# Mutating an antibody Fv against a polymerase nucleotidyl transferase domain

The starting design was an antibody Fv modelled against a polymerase nucleotidyl transferase domain-containing protein from Alphaproteobacteria. All structures were generated by a model, and their effects on binding were computed rather than measured.

Target sequence: MTSRLAPVLDELRRAAPDLQRRGIVHAGVFGSVARGDERPDSDIDIVIEYDVERIGDILDLVTVADAIGGMVRRRLPGSRVDVADACMLRPPVRAAVQRDAVYAF

Starting design: VH: QVQLQQSGPELVKPGVSVKISCKASGYSYRFESMYWVKQRPGQGLEWIGWIITYKGKTKYNEKFKGKATLTADTSSSTASMQLSSLTSEDSAVYFCARLDSLGIFYWGQGTSVTVSS VL: DIVLTQSPASLAVSLGQRATISCRASESVTKDDSIFMNWYQQKPGQPPKLLIYRVSNLASGIPARFSGSGSRTDFTLTINPVEADDVATYYCQQLTSSSVTFGSGTKLEIK

Here is the predicted structure of the unmutated complex.
């Protein structure tokens, strides 16, 4: 049972107006949680896309990633959350995101 | 994994300019900040400026405005710093450092610049 | 400009003991409820090596005997226990959108 996908998507959707104001265009879940084959100790893998024109500097992205991790951990205590920049994905990971990602927005 | 390779040491005369390069491997230059730092012998670390490599947007420490010029070439994954009108006070090791979206710096090995008459 | 004042300027500690290095910021170093205070170790001829990022996070490959703490304007690096390999200069560093500053450094020696 892959119950962690829906709670994470709910949190991202609830936060979408704030994340979009901070320059995030798309946010989704990928990896094992998105596929439905996660183990209890699997990371929750989140991918973000942002509008470079709305980002002031790299620190803006760091604080957004912290906020996403924090909101997910408040909903799912003890979770390990990994927030990935869609522009910095290695080819195997990029293919996995393209294949498996489930976007909240 | 990010690796930063800086150009080799420079021995130059006062009044000329020098260009230091910093080549990155293992990541994309879409939206990243490359920082430049000066360290004179036996002294601490001093920030020169940063560049958002994708956009070419820069920010300089006031002390280095007019001294340093930061550029980036995304096709070659290379950031560069030009130091102009060199004096003995410019003799130092210069580091490039990439700040990633997790807030972690990756440092180059340093480039020694020696200005002597 | 945020000034970082490190103390002490130099420190001699016996092997196996605790070393404590202080960094005080002239004003709060907070961005969007995050604090970007980092600690570095530097040995002669080498680039700075990241030990601690964002106040208290241990960098990859750094032994757990290094730790960081602090808030607002007062930050601390702790090395416990001190080992021979820890002889180096240590720097704190803050980040904001408008500036990057480093502390003046603390030289650690074994007595």
């Amino acid at each position: 049972m892959t119950s962690r996908l829906a709670p994470v998507l709910d949190e991202l959707r609830r936060a979408a107006p704030d994340l979009q104001r901070r320059g995030i265009v798309h946010a989704g879940v990928f990896g094992s949680v998105a596929r439905g084959d996660e183990r209890p100790d699997s990371d929750i893998d989140i991918v973000i896309e942002y509008d470079v024109e709305r980002i002031g500097d790299i620190l803006d992205l760091v604080t957004v990633a912290d906020a996403i991790g924090g909101m997910v951990r408040r909903r799912l205590p003890g979770s390990r959350v990994d927030v990935a920049d869609a522009c910095m994905l290695r080819p195997p990971v990029r293919a996995a995101v393209q294949r498996d990602a489930v976007y909240a927005f | 994994q990010v690796q930063l390779q800086q150009s080799g040491p420079e021995l130059v005369k006062p009044g000329v300019s020098v260009k230091i390069s910093c080549k990155a491997s293992g990541y994309s230059y879409r939206f990243e900040s490359m920082y430049w730092v000066k360290q004179r012998p036996g002294q601490g670390l001093e920030w020169i400026g940063w560049i958002i490599t994708y956009k070419g947007k820069t920010k300089y420490n006031e002390k280095f405005k007019g001294k340093a010029t930061l550029t980036a070439d995304t096709s070659s994954s290379t950031a560069s710093m030009q130091l102009s009108s060199l004096t003995s006070e410019d003799s130092a090791v210069y580091f490039c450092a990439r700040l990633d979206s997790l807030g972690i710096f990756y440092w180059g090995q340093g480039t020694s610049v020696t200005v002597s008459s | 400009d945020i000034v970082l004042t490190q103390s002490p300027a130099s420190l001699a500690v016996s092997l196996g003991q605790r070393a404590t290095i202080s960094c005080r910021a002239s004003e709060s170093v907070t961005k969007d409820d995050s604090i970007f205070m980092n600690w570095y170790q530097q040995k002669p001829g080498q680039p700075p090596k990241l030990l601690i990022y964002r106040v208290s996070n241990l960098a990859s490959g750094i032994p757990a005997r290094f730790s960081g703490s602090g808030s607002r304007t007062d930050f601390t690096l702790t090395i416990n226990p001190v080992e021979a390999d820890d002889v180096a200069t240590y720097y704190c560093q803050q980040l904001t959108s408008s500036s990057v500053t480093f502390g003046s450094g603390t030289k650690l020696e074994i007595k």

Numbering is sequential along each chain. Antibody residues are labelled heavy or light, and unlabelled residues belong to the target.

The Fv sat across a target helix spanning I58 to D66. Heavy F31, S33 and L99 converged on I58, while light F36 and L95 packed against L59. Heavy Y27 and E32 rested on M88. Salt bridges joined heavy K55 to E53, light K31 to D60 and light R54 to D66, and light D32 lay close to the like-charged D60.

Each variant was built from and compared with the reference, the best design up to that point, which was initially the starting design.

## 1. Heavy L102->F / light K31->L / light T96->Y

Heavy L102 grazed V62, and light T96 grazed L59. Light K31 packed on L59 and D60 and formed a salt bridge with the latter.

The variant ranked far worse and was dropped, with no reliable binding pose. Leucine cannot pair with the D60 carboxylate, and the added aromatic rings may have crowded the helix, but these effects could not be separated.

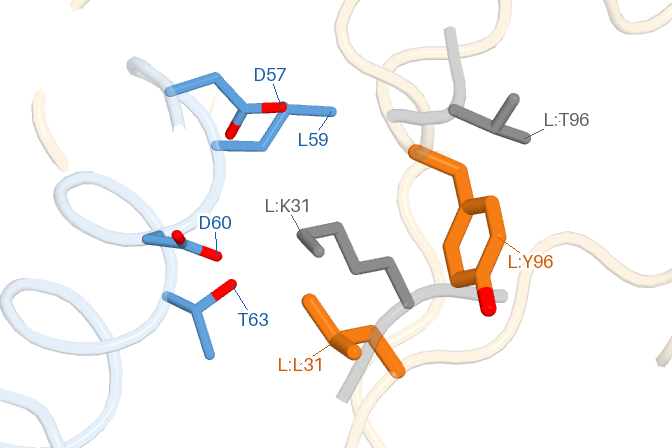
Light K31->L and light T96->Y are shown near target D57, L59, D60 and T63, with old side chains gray, new ones orange and target residues blue. The close-ups each come from a single predicted structure, whose polar contacts are dashed; the description keeps to bonds found in a majority of the models.

## 2. Heavy Y27->V / light R54->S / light L95->V

In the reference, heavy Y27 rested on M88, light R54 paired with D66, and light L95 packed against L59.

This combination ranked lower, so the reference stayed. Its placement on the target was uncertain. Every replacement was smaller than the original, which may have weakened several parts of the interface at once.

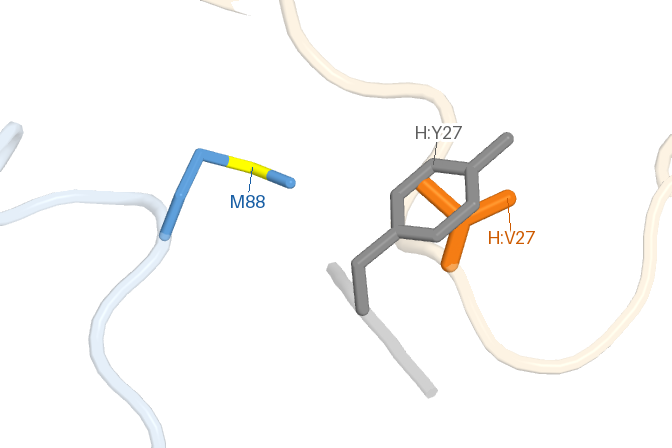
Heavy Y27->V is shown beside target M88.

## 3. Heavy K55->L / light K31->R / light S34->I

Heavy K55 formed a salt bridge with E53, and light S34 hydrogen-bonded to D66. Light K31 paired with D60 while lying against L59.

The mutations were predicted to boost binding, and the variant became the reference. Heavy L55 packed on V52 and C87, and light I34 on T63 and D66. Light R31 kept the L59 contact and bridged both D57 and D60, as its broad guanidinium group allows. Elsewhere, heavy R30 paired with D82, heavy F31 reached A65, heavy I52 met D57, and light D32 no longer sat close to D60. Added packing and better charge matching probably outweighed the lost polar bonds.

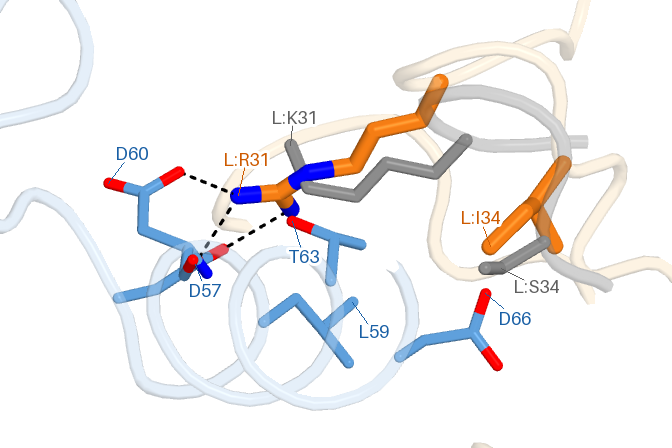
Light K31->R and light S34->I are shown with target D57, L59, D60, T63 and D66.

## 4. Heavy S28->T / heavy L99->F / heavy G103->A

Heavy S28 brushed M88, heavy L99 in CDR-H3 packed on I58 and L59, and heavy G103 had no steady target contact.

The variant ranked higher and was carried forward. Heavy F99 retained the leucine's partners and extended to V62, while the other two positions gained no contacts. Fuller coverage of the helix's hydrophobic face was the likeliest explanation, although the phenylalanine was not tested alone.

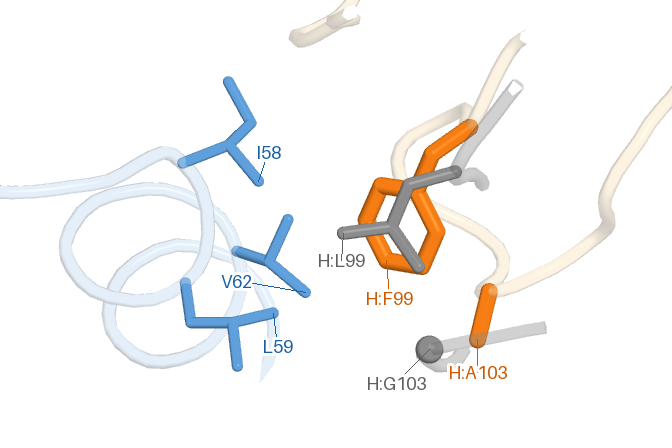
Heavy L99->F and heavy G103->A are shown with target I58, L59 and V62.

## 5. Heavy R30->T / heavy E32->H / light T96->S

Heavy R30 held a salt bridge to D82, heavy E32 lay against M88, and light T96 only skimmed L59.

Ranking better, this variant replaced the reference. Heavy H32 still packed on M88, but heavy T30 gave up the salt bridge for a faint M88 contact, and light S96 made no steady contact. The contacts did not explain the gain, though a neutral ring may suit methionine better than a carboxylate does.

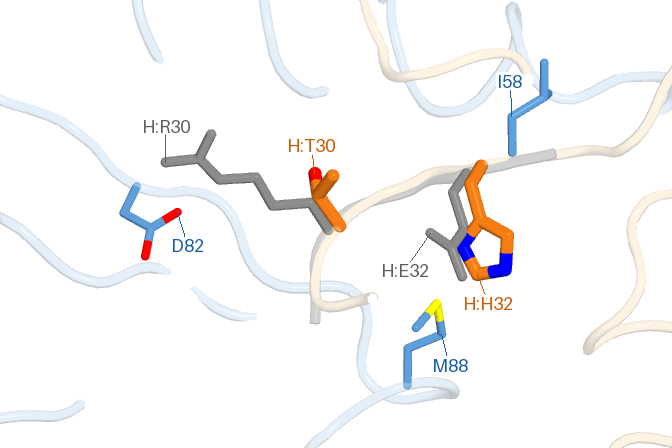
Heavy R30->T and heavy E32->H are shown with target I58, D82 and M88.

## 6. Heavy W50->Q

Heavy W50, in CDR-H2, packed against D57.

This single mutation was predicted to boost binding and was kept in the new reference. Heavy Q50 still touched D57, and heavy K59 now packed on that aspartate and formed a salt bridge with it. Farther away, heavy Y27 gained a hydrogen bond to R90. Replacing the bulky indole with a slimmer, polar side chain probably gave the lysine access to the carboxylate.

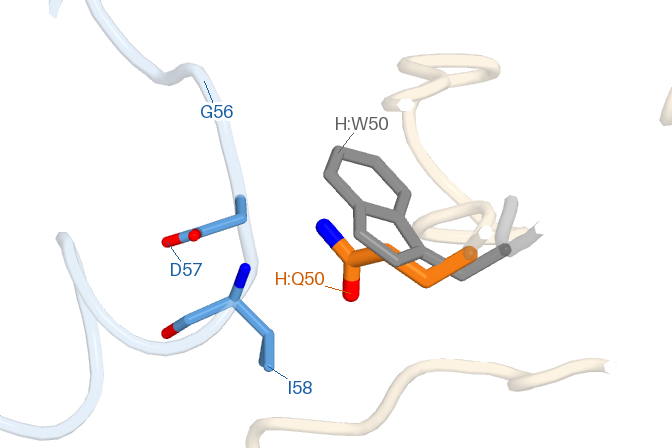
Heavy W50->Q is shown beside target G56, D57 and I58.

## 7. Heavy Y29->D / heavy L55->F / light F36->E

Heavy Y29 packed on R90, heavy L55 on Y50 and C87, and light F36 on L59 and T63.

The variant ranked far lower and was discarded, having no dependable pose. Aspartate could in principle complement R90. However, light E36 put a charge where a ring had covered L59, on an already acidic helix, and heavy F55 may have been too bulky.

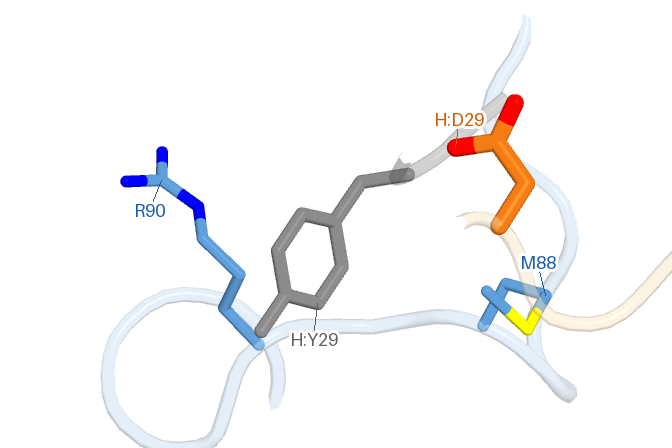
Heavy Y29->D is shown near target M88 and R90, with the variant laid onto the earlier design's pose.

## 8. Heavy Y54->E / light I34->V / light L95->F

Heavy Y54 hydrogen-bonded to D85 and packed on M88. Light I34 lay against T63 and D66, and light L95 now only grazed L59.

These mutations were predicted to diminish binding greatly and were not kept. Light F95 packed on L59 and light F36 reached V62, but light V34 merely brushed D66. Heavy E54 retained M88 and lost the D85 bond, plausibly because two carboxylates repel. Also lost were the hydrogen bond from heavy Y27 to R90 and the packing of heavy Q50 on D57 and heavy L55 on C87.

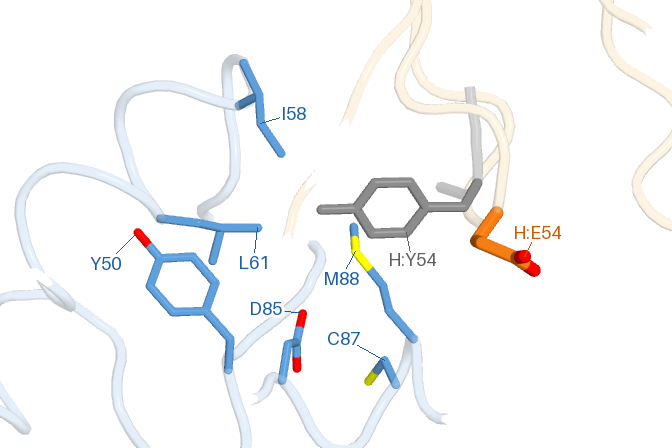
Heavy Y54->E is shown with target Y50, D85, C87 and M88.

## 9. Heavy Y29->E / light I34->V / light R54->N

Heavy Y29 rested on R90, light I34 covered T63 and D66, and light R54 was paired with D66.

The variant ranked about level with the reference, which was retained. Heavy E29 formed a salt bridge with R90, light V34 packed on D66 alone, and light N54 had no steady contact. One ion pair may have compensated for the other. The result also suggested that light V34 was not the main cause of the drop in variant 8.

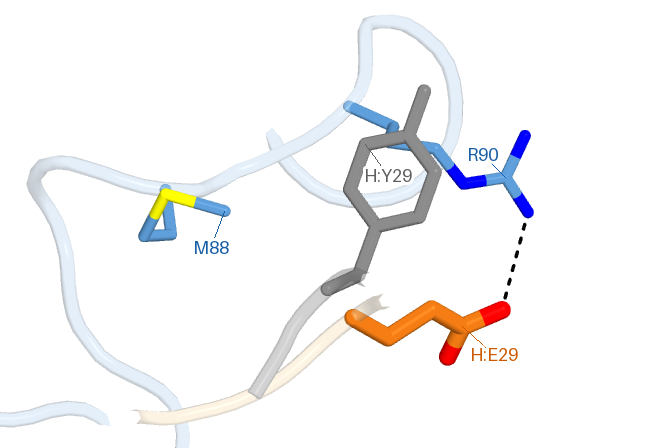
Heavy Y29->E is shown beside target M88 and R90.

## 10. Heavy S33->W / heavy Q50->L / heavy I52->W

These residues clustered around D57 and I58: heavy S33 touched I58, heavy Q50 touched D57, and heavy I52 touched both.

The set ranked far worse and was rejected. Heavy W33 packed on D57 and I58, heavy W52 moved to I55, and heavy L50 lost steady contact. The pose shifted, bringing light F36 onto V62 but separating heavy F31 from I48 and A65 and breaking the bond between heavy Y27 and R90. The tryptophans probably needed more room than this region offered.

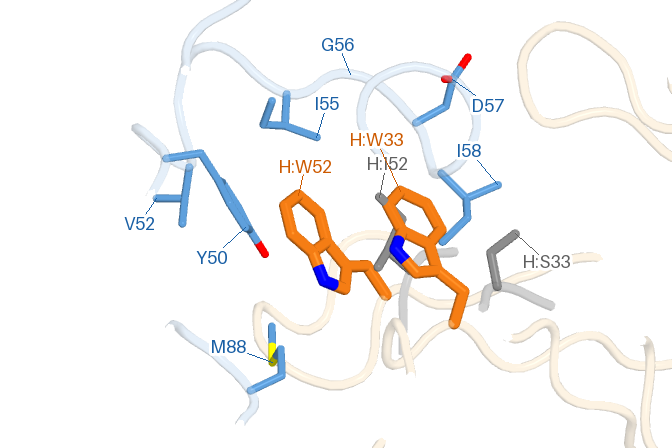
Heavy I52->W and heavy S33->W are shown with target I55, G56, D57 and I58.

## 11. Heavy Q50->W / heavy Y54->F / heavy L55->K

Heavy Q50 lay against D57, heavy Y54 engaged D85 and M88, and heavy L55 packed on Y50 and C87.

A large drop in predicted binding left the reference unchanged. Heavy W50 touched D57, and heavy K55 packed on Y50 and V52 without recovering its original E53 salt bridge. Heavy F54 contacted C87 and M88 but lacked the hydroxyl to bond with D85. Light F36 gained V62, whereas heavy F31 lost V83, heavy I52 lost D57, and heavy Y27 lost its R90 bond. Both the missing hydroxyl and the reversal of variant 6 probably contributed.

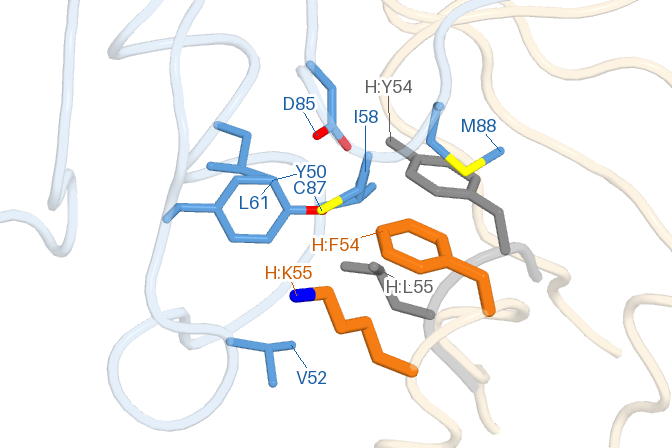
Heavy Y54->F and heavy L55->K are shown with target Y50, V52, D85, C87 and M88.

## 12. Heavy F31->K / light R31->I / light F36->L

Heavy F31 nestled among I48, I58, L61, A65, V83 and D85. Light R31 bridged D57 and D60 and touched L59, while light F36 covered L59 and T63.

The variant ranked far lower, could not be placed reliably and was abandoned. Lysine would bring a charge into a mostly hydrophobic pocket, isoleucine could not pair with the aspartates, and leucine offered the helix less surface. Any of these could have been damaging.

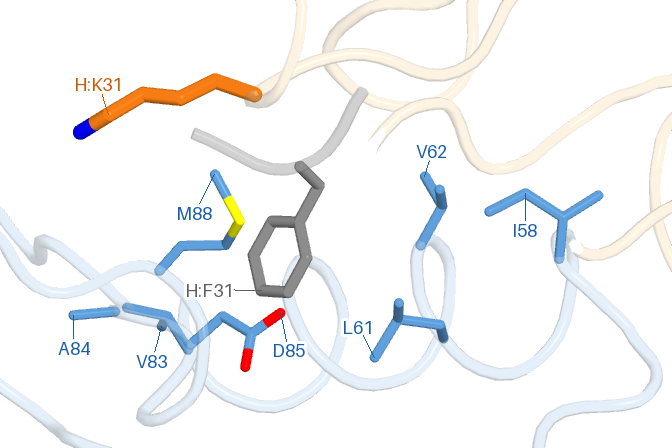
Heavy F31->K is shown among target I58, L61, V62, V83 and D85.

## 13. Heavy K57->R / light D32->Y / light I34->F

Heavy K57 packed on V52 and hydrogen-bonded to the backbone of V52 and I55. Light D32 paired with R22 and both bonded to and packed on T63. Light I34 touched T63 and D66.

Predicted binding diminished sharply, and the reference stood. Heavy R57 kept only the I55 bond, light Y32 replaced its polar bonds with packing on R22 and T63, and light F34 retained the isoleucine's partners. Heavy Q50 and K59 stopped packing on D57, and heavy L55 left C87. The larger side chains apparently could not make up for well-placed polar groups.

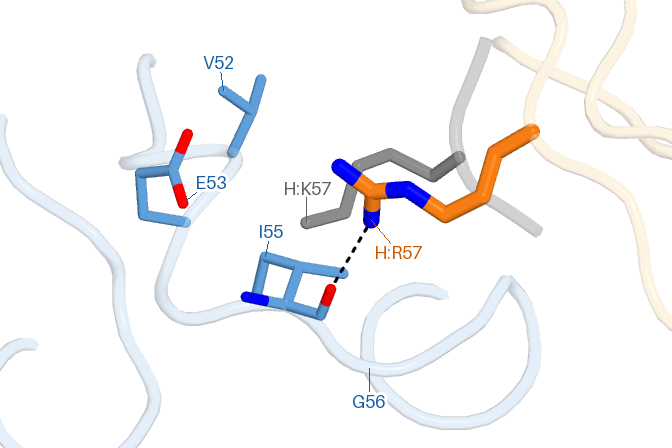
Heavy K57->R is shown with target V52, E53, I55 and G56.

## 14. Heavy S33->N / heavy S101->A / light D32->S

Heavy S33 packed on I58, heavy S101 skimmed V62, and light D32 bonded to R22 and T63.

This variant ranked far worse and was set aside. Heavy N33 added a hydrogen bond to D57, heavy A101 made only glancing contacts, and light S32 kept just its T63 packing. In a shifted pose, heavy F31 traded I48 and A65 for Y50 and I55, light F36 reached V62, and heavy Y27 lost its R90 bond. As in variant 10, enlarging heavy S33 may have displaced heavy F31, though losing the R22 salt bridge could also have mattered.

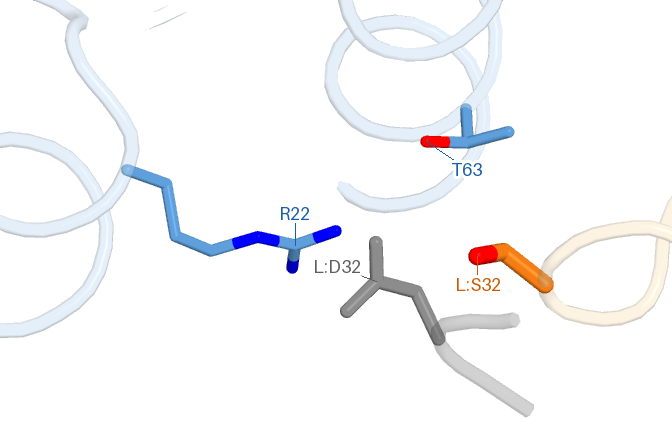
Light D32->S is shown beside target R22 and T63.

## 15. Heavy Y29->K / heavy S33->P / light S96->D

Heavy Y29 lay against R90, heavy S33 against I58, and light S96 just reached D57.

The mutations were predicted to diminish binding severely and were dropped. No trustworthy pose emerged. Lysine near R90 and aspartate near D57 would each bring like charges together, and proline may have distorted the end of CDR-H1.

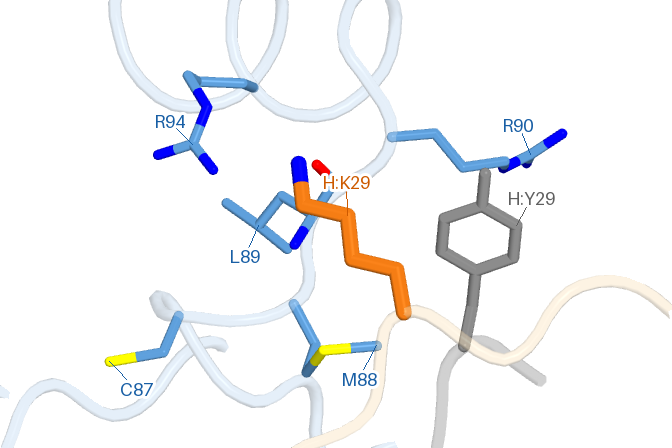
Heavy Y29->K is shown near target M88, R90 and R94, with the variant laid onto the earlier design's pose.

## 16. Heavy Y29->L / heavy I52->H / heavy K59->N

Heavy Y29 packed on R90, heavy I52 spanned D57 and I58, and heavy K59 formed a salt bridge with D57.

The reference was kept, as the variant ranked far lower and its pose was unresolved. Asparagine removed a positive charge beside D57, histidine put a polar ring against I58, and leucine removed the aromatic face next to R90. Their separate contributions remained unknown.

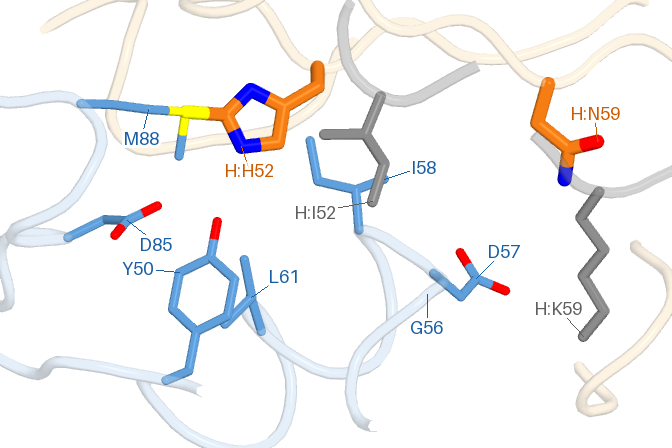
Heavy I52->H and heavy K59->N are shown with target G56, D57, I58 and L61.

## 17. Heavy Y29->F / heavy S33->A / heavy Q50->W

Heavy Y29, S33 and Q50 packed on R90, I58 and D57, respectively.

The variant ranked far worse, yielded no credible pose and was not retained. Variant 6 had already favored glutamine over tryptophan at heavy position 50, making that reversal a likely contributor. The other mutations each removed only a hydroxyl, but their effects could not be excluded.

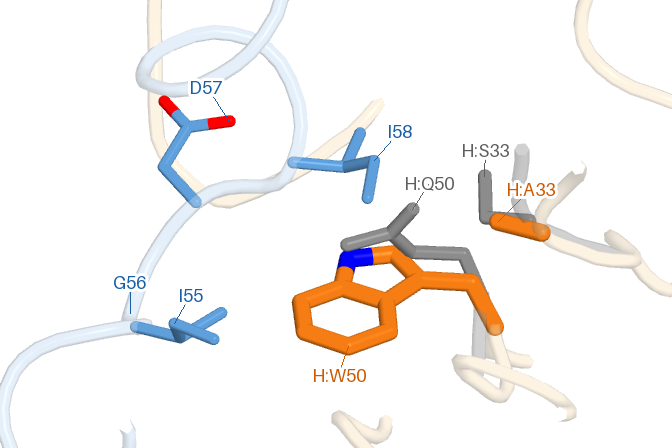
Heavy Q50->W and heavy S33->A are shown with target I55, G56, D57 and I58.

## 18. Heavy K57->F / heavy T58->N / light I34->V

Heavy K57 bonded to the backbone of V52 and I55, heavy T58 brushed G56, and light I34 packed on T63 and D66.

Predicted binding fell steeply, and the variant, which lacked a reliable pose, was discarded. Because light V34 had been tolerated in variant 9, the heavy mutations were the likelier cause. In particular, a phenylalanine side chain cannot donate hydrogen bonds to backbone carbonyls.

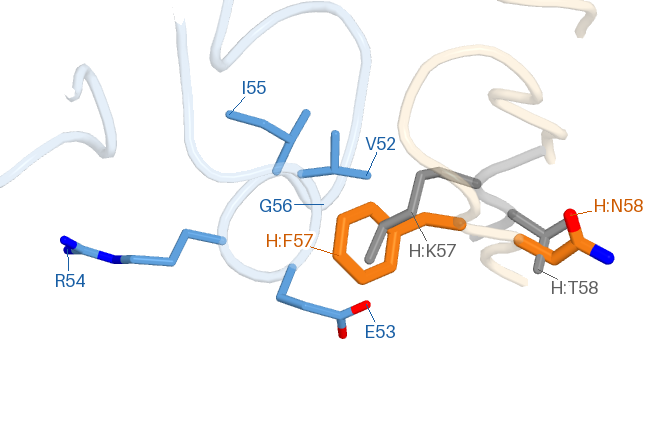
Heavy K57->F and heavy T58->N are shown near target V52, I55 and G56, with the variant laid onto the earlier design's pose.

## The final design and what the target favored

Variant 6 was the best overall, ranking far above the start with a confidently predicted interface. It carried heavy S28->T / R30->T / E32->H / W50->Q / K55->L / L99->F / G103->A and light K31->R / S34->I / T96->S.

Final design: VH: QVQLQQSGPELVKPGVSVKISCKASGYTYTFHSMYWVKQRPGQGLEWIGQIITYLGKTKYNEKFKGKATLTADTSSSTASMQLSSLTSEDSAVYFCARFDSLAIFYWGQGTSVTVSS VL: DIVLTQSPASLAVSLGQRATISCRASESVTRDDIIFMNWYQQKPGQPPKLLIYRVSNLASGIPARFSGSGSRTDFTLTINPVEADDVATYYCQQLSSSSVTFGSGTKLEIK

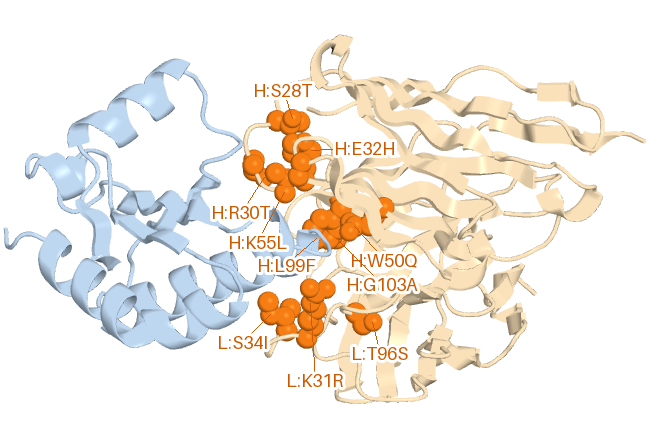
The whole final complex is shown with the target pale blue, the binder pale orange and side chains that differ from the start as orange spheres.

The predictions favored an aromatic core, with heavy F31 in the pocket lined by I48, I58, L61, A65 and V83, and heavy F99 and light F36 over the helix face from I58 to T63. Aliphatic heavy I52, heavy L55 and light I34 extended this packing. Around it, they favored matched charges: light R31 at D57 and D60, heavy K59 at D57, and light D32 at R22. Hydrogen-bond donors completed the rim, with heavy Y54 at D85, heavy Y27 at R90, and heavy K57 at the backbone of V52 and I55. Salt bridges to E53, D82 and D66 appeared more expendable.

The predictions disfavored bulk at heavy positions 33, 50 and 52, charges on the hydrophobic core, like-charge pairings, and loss of the polar bonds at D85, R22 and the V52 backbone. Only heavy W50->Q was tested alone, so the other preferences remained inferences from combined mutations.